The binder covered a mostly helical face of YoeB, a putative mRNA interferase from Bacteroidota. This surface mixed nonpolar isoleucines with glutamines and positively charged lysines.

Target sequence: MDIIYYDEALADIEFWKKSGNKTIQKKIQQLIIAILKDPYEGIGKPEPLKHDLSSLWSRRINREHRIIYQILNDALHIHSLRGHYK

Starting binder, a 125-residue nanobody: QVQLVESGGGSVQAGGSLRLSCAASGYTFIGYNIGWFRQAPGKEREGVAALWTILRIPYYADSVKGRFTVSLDNAKNTVYLQMNSLKPEDTALYYCAAVGVDNEDLLEVENMIYWGQGTQVTVSA

Predicted starting complex, target first:
């Protein structure tokens, strides 16, 4: 399954790179691997976003930050990797 | 099982460039980060550069920052080490190695699970 980072997610990756926070970088990689294994169950408290038509999901990086993602056309689309969407 | 094969080593004069390749076979890089290590004669093996393969975030030892660049080609299951402005002290046997994504310390020899065979880099004055 391919991973597609949207523009906001690419900016978030650059932010985390510049932060030097290896703990968060590790956590994000663990969460993405978990999503690739099972998009809807696993670590990070996977939750669908309340707007059912969106087909967007979140997983917790920590108390302040989430991964926002969806599965489309057999690919993992990453919308954002920072902040709280819901 | 992951097999790692390095290539691209050789001899070059100081100031020159080389690009090393680390090809993985057997399956994808999912679940692993990749590090580059080197061992000069009479010295211990040391971490040089590493890549968080999913996020594509590189890390470098201070001795190579600004001269070396690590990158990934997912389609080829290959990580590259571009080495510019080479110095005689960069002479070493260069290895790529894989570490699980649970490790933060990508430049630590003890954390590596799989190792390649090594490719020789020789930099003459």
């Amino acid at each position: 399954m391919d991973i597609i980072y949207y523009d906001e997610a690419l900016a978030d990756i650059e932010f985390w790179k510049k932060s030097g926070n290896k703990t968060i970088q590790k956590k994000i990689q663990q969460l993405i691997i978990a999503i690739l294994k099972d998009p809807y169950e696993g670590i990070g408290k996977p939750e669908p976003l309340k707007h059912d038509l969106s087909s967007l999901w979140s997983r917790r990086i920590n108390r302040e930050h989430r991964i926002i993602y969806q599965i489309l056309n057999d690919a993992l689309h990453i919308h954002s990797l920072r902040g709280h969407y819901k | 099982q992951v097999q790692l094969v390095e290539s691209g080593g050789g001899s070059v004069q100081a100031g020159g460039s080389l690009r090393l390749s680390c090809a993985a076979s057997g399956y994808t890089f999912i679940g692993y980060n990749i590090g580059w290590f080197r061992q000069a004669p009479g010295k211990e093996r040391e971490g040089v550069a590493a890549l968080w393969t999913i996020l594509r975030i590189p890390y470098y030892a201070d001795s190579v920052k600004g001269r070396f660049t690590v990158s990934l080609d997912n389609a080829k299951n290959t990580v590259y080490l571009q080495m510019n402005s080479l110095k005689p002290e960069d002479t070493a046997l260069y290895y790529c190695a894989a570490v699980g994504v649970d490790n933060e310390d990508l430049l630590e020899v003890e954390n590596m699970i799989y190792w390649g065979q090594g490719t020789q880099v020789t930099v003459s004055a």

Residues are numbered sequentially along each chain, not by an antibody scheme. The binder's CDR2 loop lay across target Ile13, Gln25, Ile28, Gln29, Ile32 and Ile33, reaching Tyr5 on a strand. CDR1 also met target Gln29, while CDR3 ran along target Lys22, Thr23, Lys26, Gln30 and Ile33. All structures here were computed rather than measured, and every verdict on binding is a prediction drawn from a modeled interface.

## Mutant 1: Ile57Thr

Ile57Thr was tried in CDR2, and predicted binding held steady. The isoleucine had rested against target Ile13, Lys17 and Gln25, whereas the smaller, more polar threonine kept only Lys17. Binder Pro58 and Tyr59 lost their packing against target Lys17 and Lys22, respectively, but binder Arg56 settled against target Tyr5, perhaps compensating. The starting design was retained.

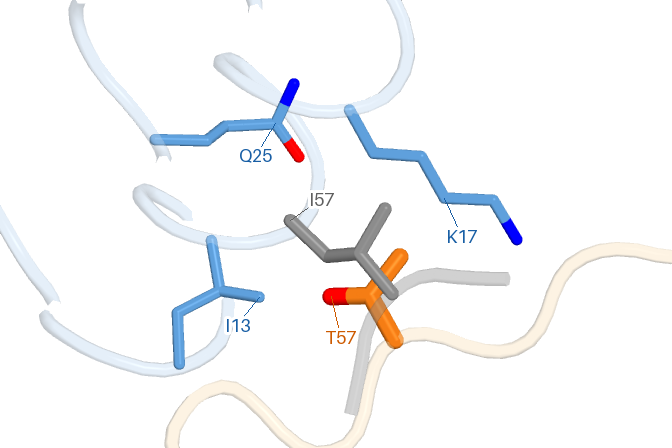
Ile57Thr, with the old side chain in gray, the new one in orange, and target Ile13, Lys17 and Gln25 in blue. The close-ups each come from a single predicted structure, whose polar contacts are dashed; a bond that most other predictions lack is treated as absent in the text.

## Mutant 2: Trp52Phe

Following Trp52Phe in CDR2, the complex showed improved binding in the model. Tryptophan had covered target Lys22, Gln25, Lys26 and Gln29, and phenylalanine kept all but Lys26. No new contact explained the gain, though the smaller ring may have fitted more comfortably against the helix. This became the best design so far.

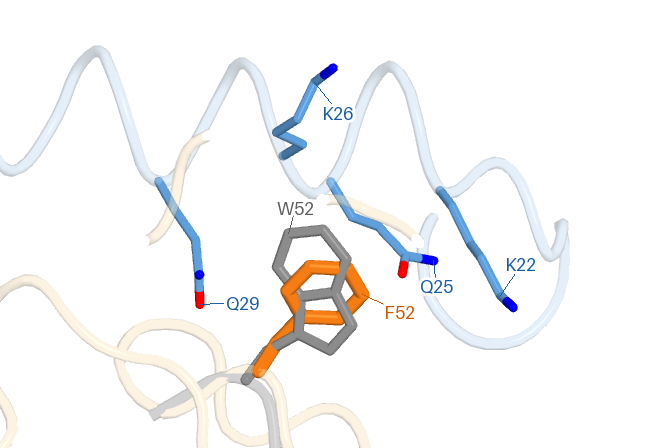
Trp52Phe beside target Lys22, Gln25, Lys26 and Gln29.

## Mutant 3: Val101Ile

After Val101Ile in CDR3, the binder was predicted to hold the target more loosely than the best design so far did. In that design, valine only grazed target Lys26, Gln29 and Gln30. Isoleucine, one carbon larger, pressed against target Gln29 and Ile33, so the contacts did not account for the decline. Valine stayed.

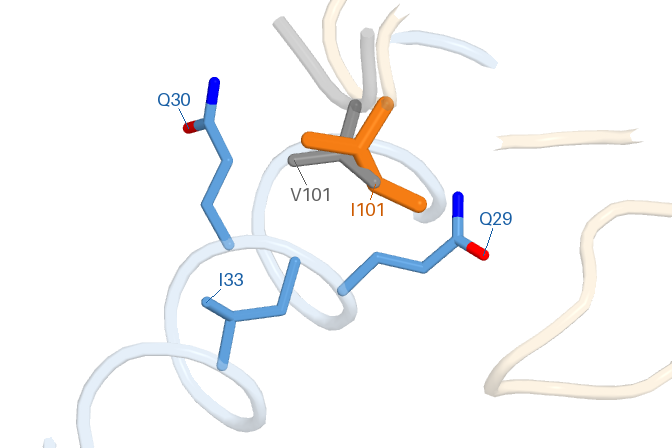
Val101Ile with target Gln29, Gln30 and Ile33.

## Mutant 4: Phe52Val and Asn103Thr

Phe52Val and Asn103Thr were tried together, and modeled binding stayed about level. Valine kept the ring's contact with target Gln29 but not with Lys22 or Gln25. In CDR3, threonine gave up the asparagine's faint touch on target Lys26. The backbones of binder Ile54 and Leu55 lost their hydrogen bonds to target Gln29, while binder Val101 gained packing there. An aromatic ring at position 52 thus seemed dispensable, at least in this pairing. Neither mutation was kept.

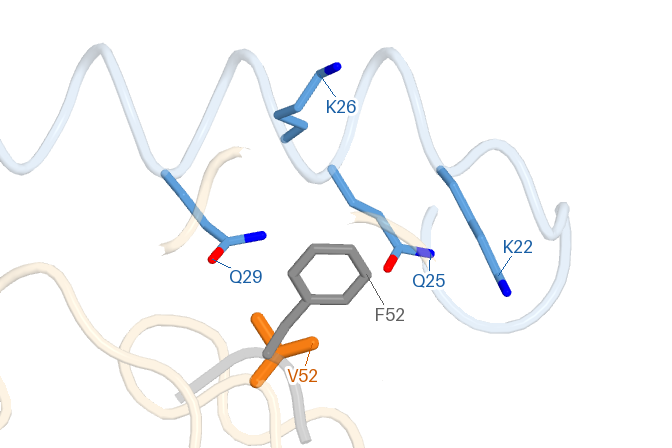
Phe52Val with target Lys22, Gln25, Lys26 and Gln29.

## Mutant 5: Val101Leu

Following Val101Leu, computed binding was essentially unchanged. Leucine leaned on target Ile33, where valine had only skimmed the nearby helix. Such a nonpolar pairing is chemically reasonable, but it brought no evident benefit and was not carried forward.

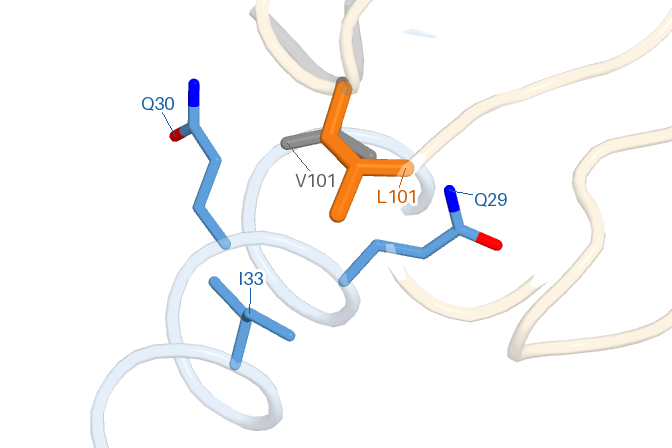
Val101Leu near target Gln29, Gln30 and Ile33.

## Mutant 6: Asn33Asp and Thr53Ser

After Asn33Asp in CDR1 and Thr53Ser in CDR2, the predicted grip was looser than that of the best design so far. Both positions kept their hydrogen bonds to target Gln29, position 53 through its backbone. The negatively charged aspartate also formed a salt bridge with target Lys26, and the backbones of binder Val101 and Asn103 bonded to that lysine too.

Meanwhile, binder Glu104 lost its own salt bridge to Lys26, and binder Asp102 lost its hydrogen bond to target Gln30. The new charge may have drawn the lysine out of a better arrangement, although the mutations were not tested separately. Both were dropped.

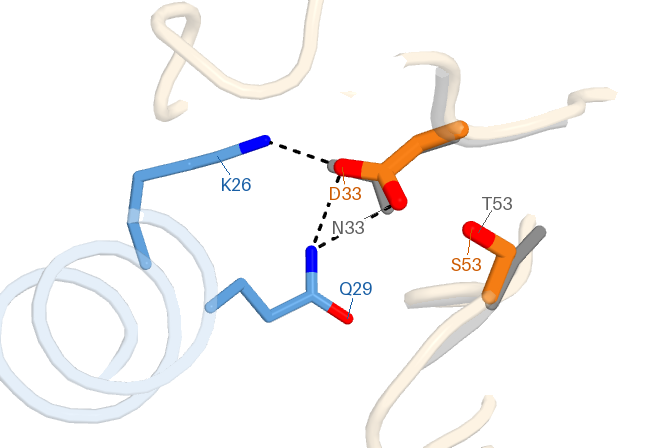
Asn33Asp and Thr53Ser with target Lys26 and Gln29.

## Mutant 7: Leu55Ile and Glu104Pro

Leu55Ile in CDR2 was tried with Glu104Pro in CDR3, and binding fell, according to the model. Leucine had nestled among target Ile13, Gln25, Ile28 and Gln29. Isoleucine, which branches closer to the backbone, kept the glutamine contacts but missed Ile13 and Ile28. Proline still touched target Lys26, but lacked the glutamate's salt bridge to it, its hydrogen bond to target Thr23 and its packing against target Lys22. Either set of losses could have been responsible, and the pair was discarded.

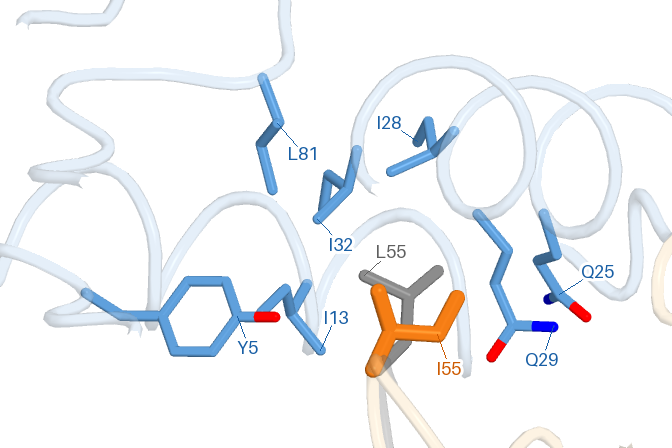
Leu55Ile among target Tyr5, Ile13, Gln25, Ile28, Gln29, Ile32 and Leu81.

## Mutant 8: Ile57Val and Tyr59His

Following Ile57Val and Tyr59His in CDR2, the complex showed impaired binding in the prediction. Valine reached target Lys17 but no longer Ile13 or Gln25. Histidine preserved the tyrosine's contact with target Lys22 and its hydrogen bond to Gln25, but not its packing against that glutamine. Binder Glu104 gained packing against target Thr23. Since similar losses at position 57 had been tolerated in mutant 1, histidine was the likelier cause, though this was not isolated. Neither mutation was retained.

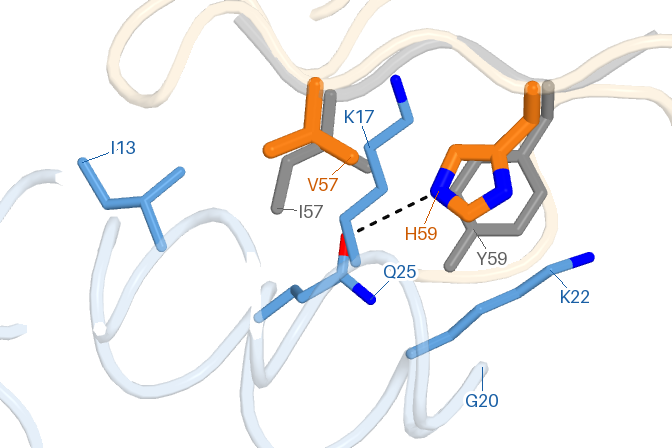
Ile57Val and Tyr59His with target Ile13, Lys17, Gly20, Lys22 and Gln25.

## Mutant 9: Gly31Asn and Asn33Gly

After Gly31Asn and Asn33Gly in CDR1, the binder was expected to hold on far more loosely than the best design so far. Position 31 remained marginal, brushing target Leu36 as well as Ile33. Glycine at 33 had no side chain to hydrogen-bond with target Gln29. The backbone bonds from binder Ile54 and Leu55 to that glutamine vanished too, and binder Phe52 came away from target Gln25. Asn33 may have helped orient Gln29 toward CDR2, although the change at 31 could also have contributed. Both mutations were set aside.

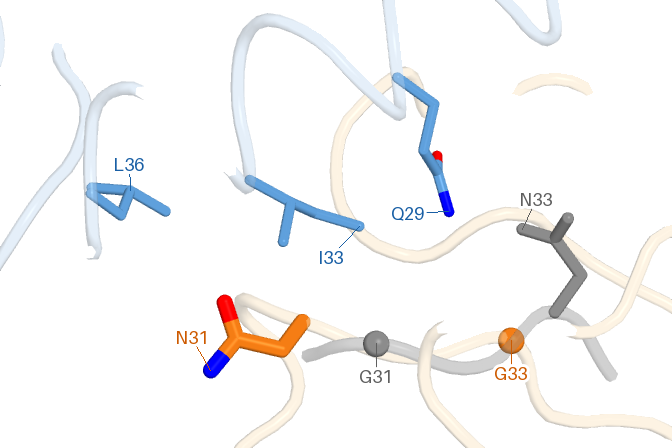
Gly31Asn and Asn33Gly near target Gln29, Ile33 and Leu36.

## Mutant 10: Pro58Val

Pro58Val was tried in CDR2, and predicted binding hardly moved. Proline had lain against target Lys17, which valine scarcely reached. Neither that contact nor the rigidity of the proline ring appeared essential, but with nothing gained, proline stayed.

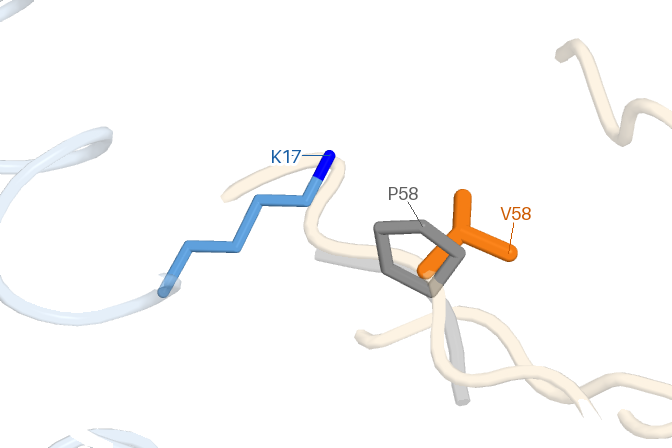
Pro58Val beside target Lys17.

## Mutant 11: Ile113Asp

Following Ile113Asp in CDR3, the modeled complex showed stronger binding. Neither residue made lasting contact with the target, so direct contacts offered no explanation. An added negative charge might have suited this lysine-rich face from a distance, or altered how the loop sat. Asp113 joined Phe52 in the best design so far.

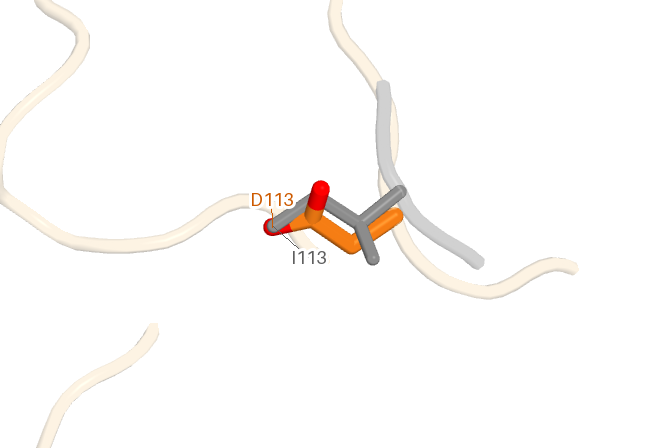
Ile113Asp, with no target residue close enough to be drawn.

## Mutant 12: Ile54Phe and Tyr59Lys

After Ile54Phe and Tyr59Lys in CDR2, the computed hold on the target was far weaker than that of the best design so far. Ile54 had fitted against target Gln29, Ile32 and Ile33, with its backbone hydrogen-bonded to Tyr5 and Gln29. Tyr59 had engaged target Lys22 and Gln25. The mutant could not be placed reliably on the target, leaving its contacts unknown. Phenylalanine may have been too bulky, or the new lysine may have been repelled by target Lys22. Neither was kept.

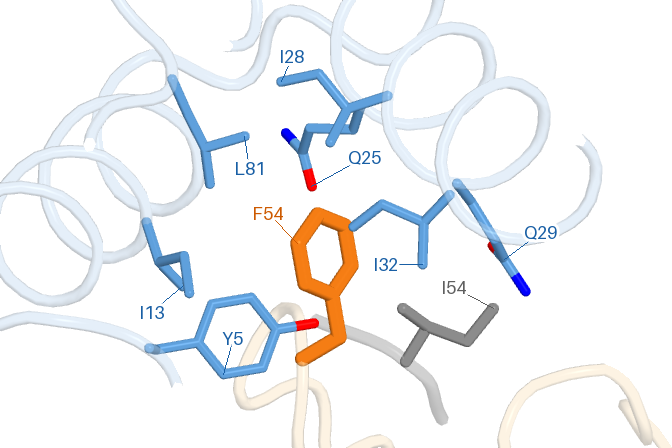
Ile54Phe with target Tyr5, Ile13, Gln25, Ile28, Gln29, Ile32 and Leu81.

## Mutant 13: Gly100Asn and Val101Ile

Gly100Asn and Val101Ile were tried together in CDR3, and predicted binding rose. Position 100 had no persistent target contact before or after. Valine, which in the current design lay against target Ile33, gave way to an isoleucine against target Gln29. Binder Phe52 also regained a contact with target Lys22 that had lapsed.

Val101Ile alone had been unfavorable in mutant 3, so its surroundings seemed to matter. Replacing a flexible glycine may have steadied the loop. Both mutations were carried into the best design so far.

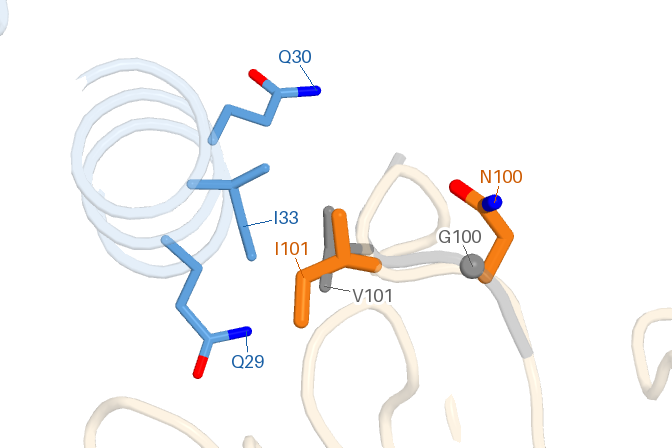
Gly100Asn and Val101Ile with target Gln29, Gln30 and Ile33.

## Mutant 14: Asp102His

Following Asp102His in CDR3, the complex showed severely impaired binding in the model. Aspartate had hydrogen-bonded to target Gln30, whereas histidine only brushed Gln30 and Lys26. Binder Phe52 also lost its packing against target Lys22 and Gln25, and binder Thr53 its backbone bond to target Gln29. A small, negatively charged acceptor probably suited this spot beside a lysine better than a larger, mostly neutral ring. Aspartate was retained.

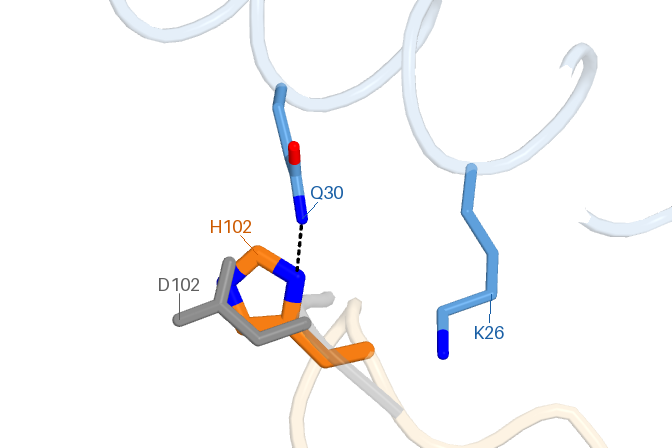
Asp102His beside target Lys26 and Gln30.

## Mutant 15: Leu55Met

After Leu55Met, the binder was predicted to hold on much more loosely than the best design so far. Methionine kept the leucine's contacts with target Ile13, Gln25, Ile28 and Gln29 and extended to Trp16, while binder Glu104 lost its hydrogen bond to target Thr23. These changes hardly explained so large a drop. Together with mutant 7, the result suggested that the site preferred leucine's particular shape to other nonpolar side chains of similar size. Leucine stayed.

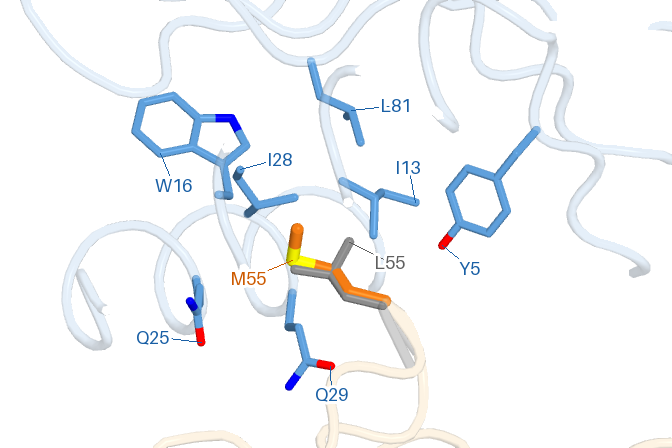
Leu55Met among target Tyr5, Ile13, Trp16, Gln25, Ile28, Gln29 and Leu81.

## Mutant 16: Gly31Leu and Phe52Glu

Gly31Leu was tried with Phe52Glu, and modeled binding dropped sharply. Leucine lost the glycine's slight contact with target Ile33. Glutamate touched and hydrogen-bonded to target Gln29 but left Lys22 and Gln25. The binder shifted, its Arg56 backbone bonding to target Lys17, while its Asn33, Thr53 and Ile54 lost their hydrogen bonds to Gln29. Since valine had been tolerated at 52, a charged group competing for Gln29 was a likelier cause than loss of the ring, though Leu31 could not be excluded. The pair was discarded.

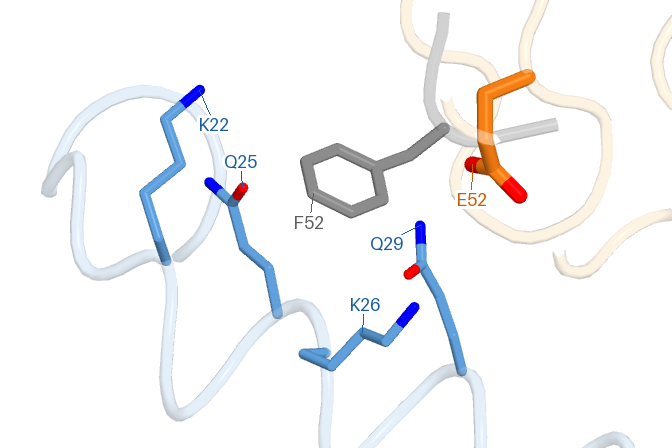
Phe52Glu with target Lys22, Gln25, Lys26 and Gln29.

## Mutant 17: Tyr59Trp

Following Tyr59Trp, computed binding was greatly weakened. Tyrosine had lain against target Lys22 and Gln25 and hydrogen-bonded to the latter, but tryptophan merely grazed Lys22. Binder Phe52 and Glu104 also lost contact with that lysine, and binder Leu55 lost its backbone bond to target Gln29. A new backbone bond from binder Asp102 to target Lys26 evidently did not compensate. The larger ring, with no hydroxyl, probably could not sit where tyrosine had, and it was not adopted.

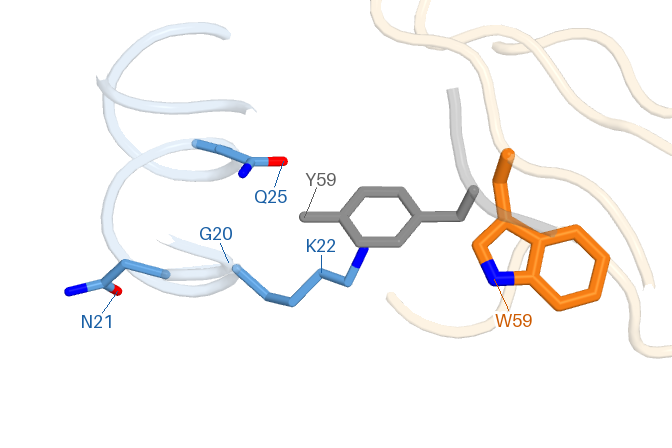
Tyr59Trp near target Gly20, Asn21, Lys22 and Gln25.

## Mutant 18: Ile101Val

After Ile101Val, the binder was predicted to hold the target about as tightly as the best design so far. The side chain traded target Gln29 for Ile33. Because this reversal left Asn100 in place, it suggested that the gain in mutant 13 owed more to Gly100Asn than to the isoleucine. The design kept Ile101.

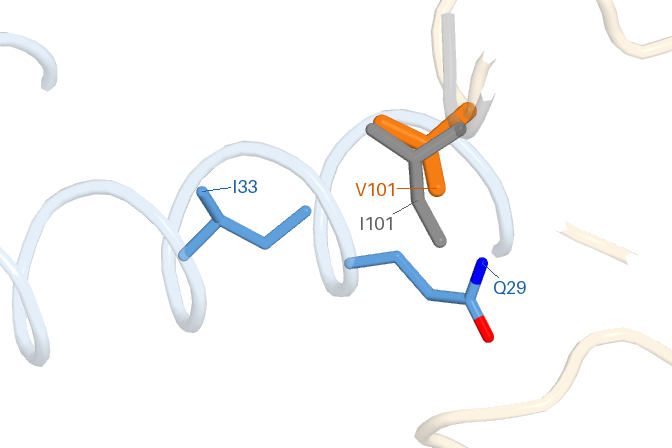
Ile101Val with target Gln29 and Ile33.

## The final design and what the target favored

The best design overall was mutant 13, carrying Trp52Phe, Gly100Asn, Val101Ile and Ile113Asp. Its predicted binding was far better than that of the starting design, and its interface was modeled with confidence.

Final sequence: QVQLVESGGGSVQAGGSLRLSCAASGYTFIGYNIGWFRQAPGKEREGVAALFTILRIPYYADSVKGRFTVSLDNAKNTVYLQMNSLKPEDTALYYCAAVNIDNEDLLEVENMDYWGQGTQVTVSA

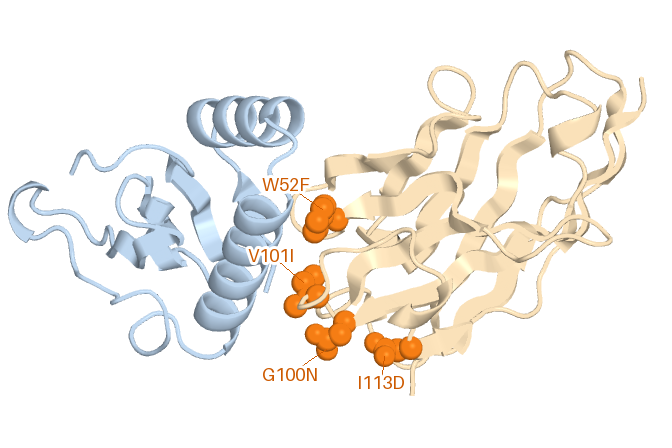
The whole final complex, with the target in pale blue, the binder in pale orange, and side chains that differ from the start as orange spheres.

The predictions favored a binder organized around target Gln29, which was hydrogen-bonded by binder Asn33 and the backbone of positions 53 to 55. Around it they favored closely fitting nonpolar side chains: isoleucine at 54 against target Ile32 and Ile33, leucine at 55 against target Ile13 and Ile28, and a residue smaller than tryptophan, such as phenylalanine, at 52. Tyrosine at 59 offered target Gln25 both a ring and a hydrogen bond. In CDR3, acidic side chains were preferred, with Asp102 facing target Gln30 and Glu104 facing target Thr23 and Lys26.

Binder positions 57 and 58 were more forgiving, and enlarging valine at 101 brought no predicted benefit by itself. Asn100 and Asp113 appeared to help without steady contact with the target.

The predictions argued against methionine at 55, tryptophan at 59 and histidine at 102. With less certainty, because the mutations came in pairs, they also disfavored an acid at 33 or 52, glycine at 33, extra bulk at 54, isoleucine at 55, histidine or lysine at 59, and proline at 104. A new contact was a poor guide to predicted binding, especially when it came at the expense of those already in place.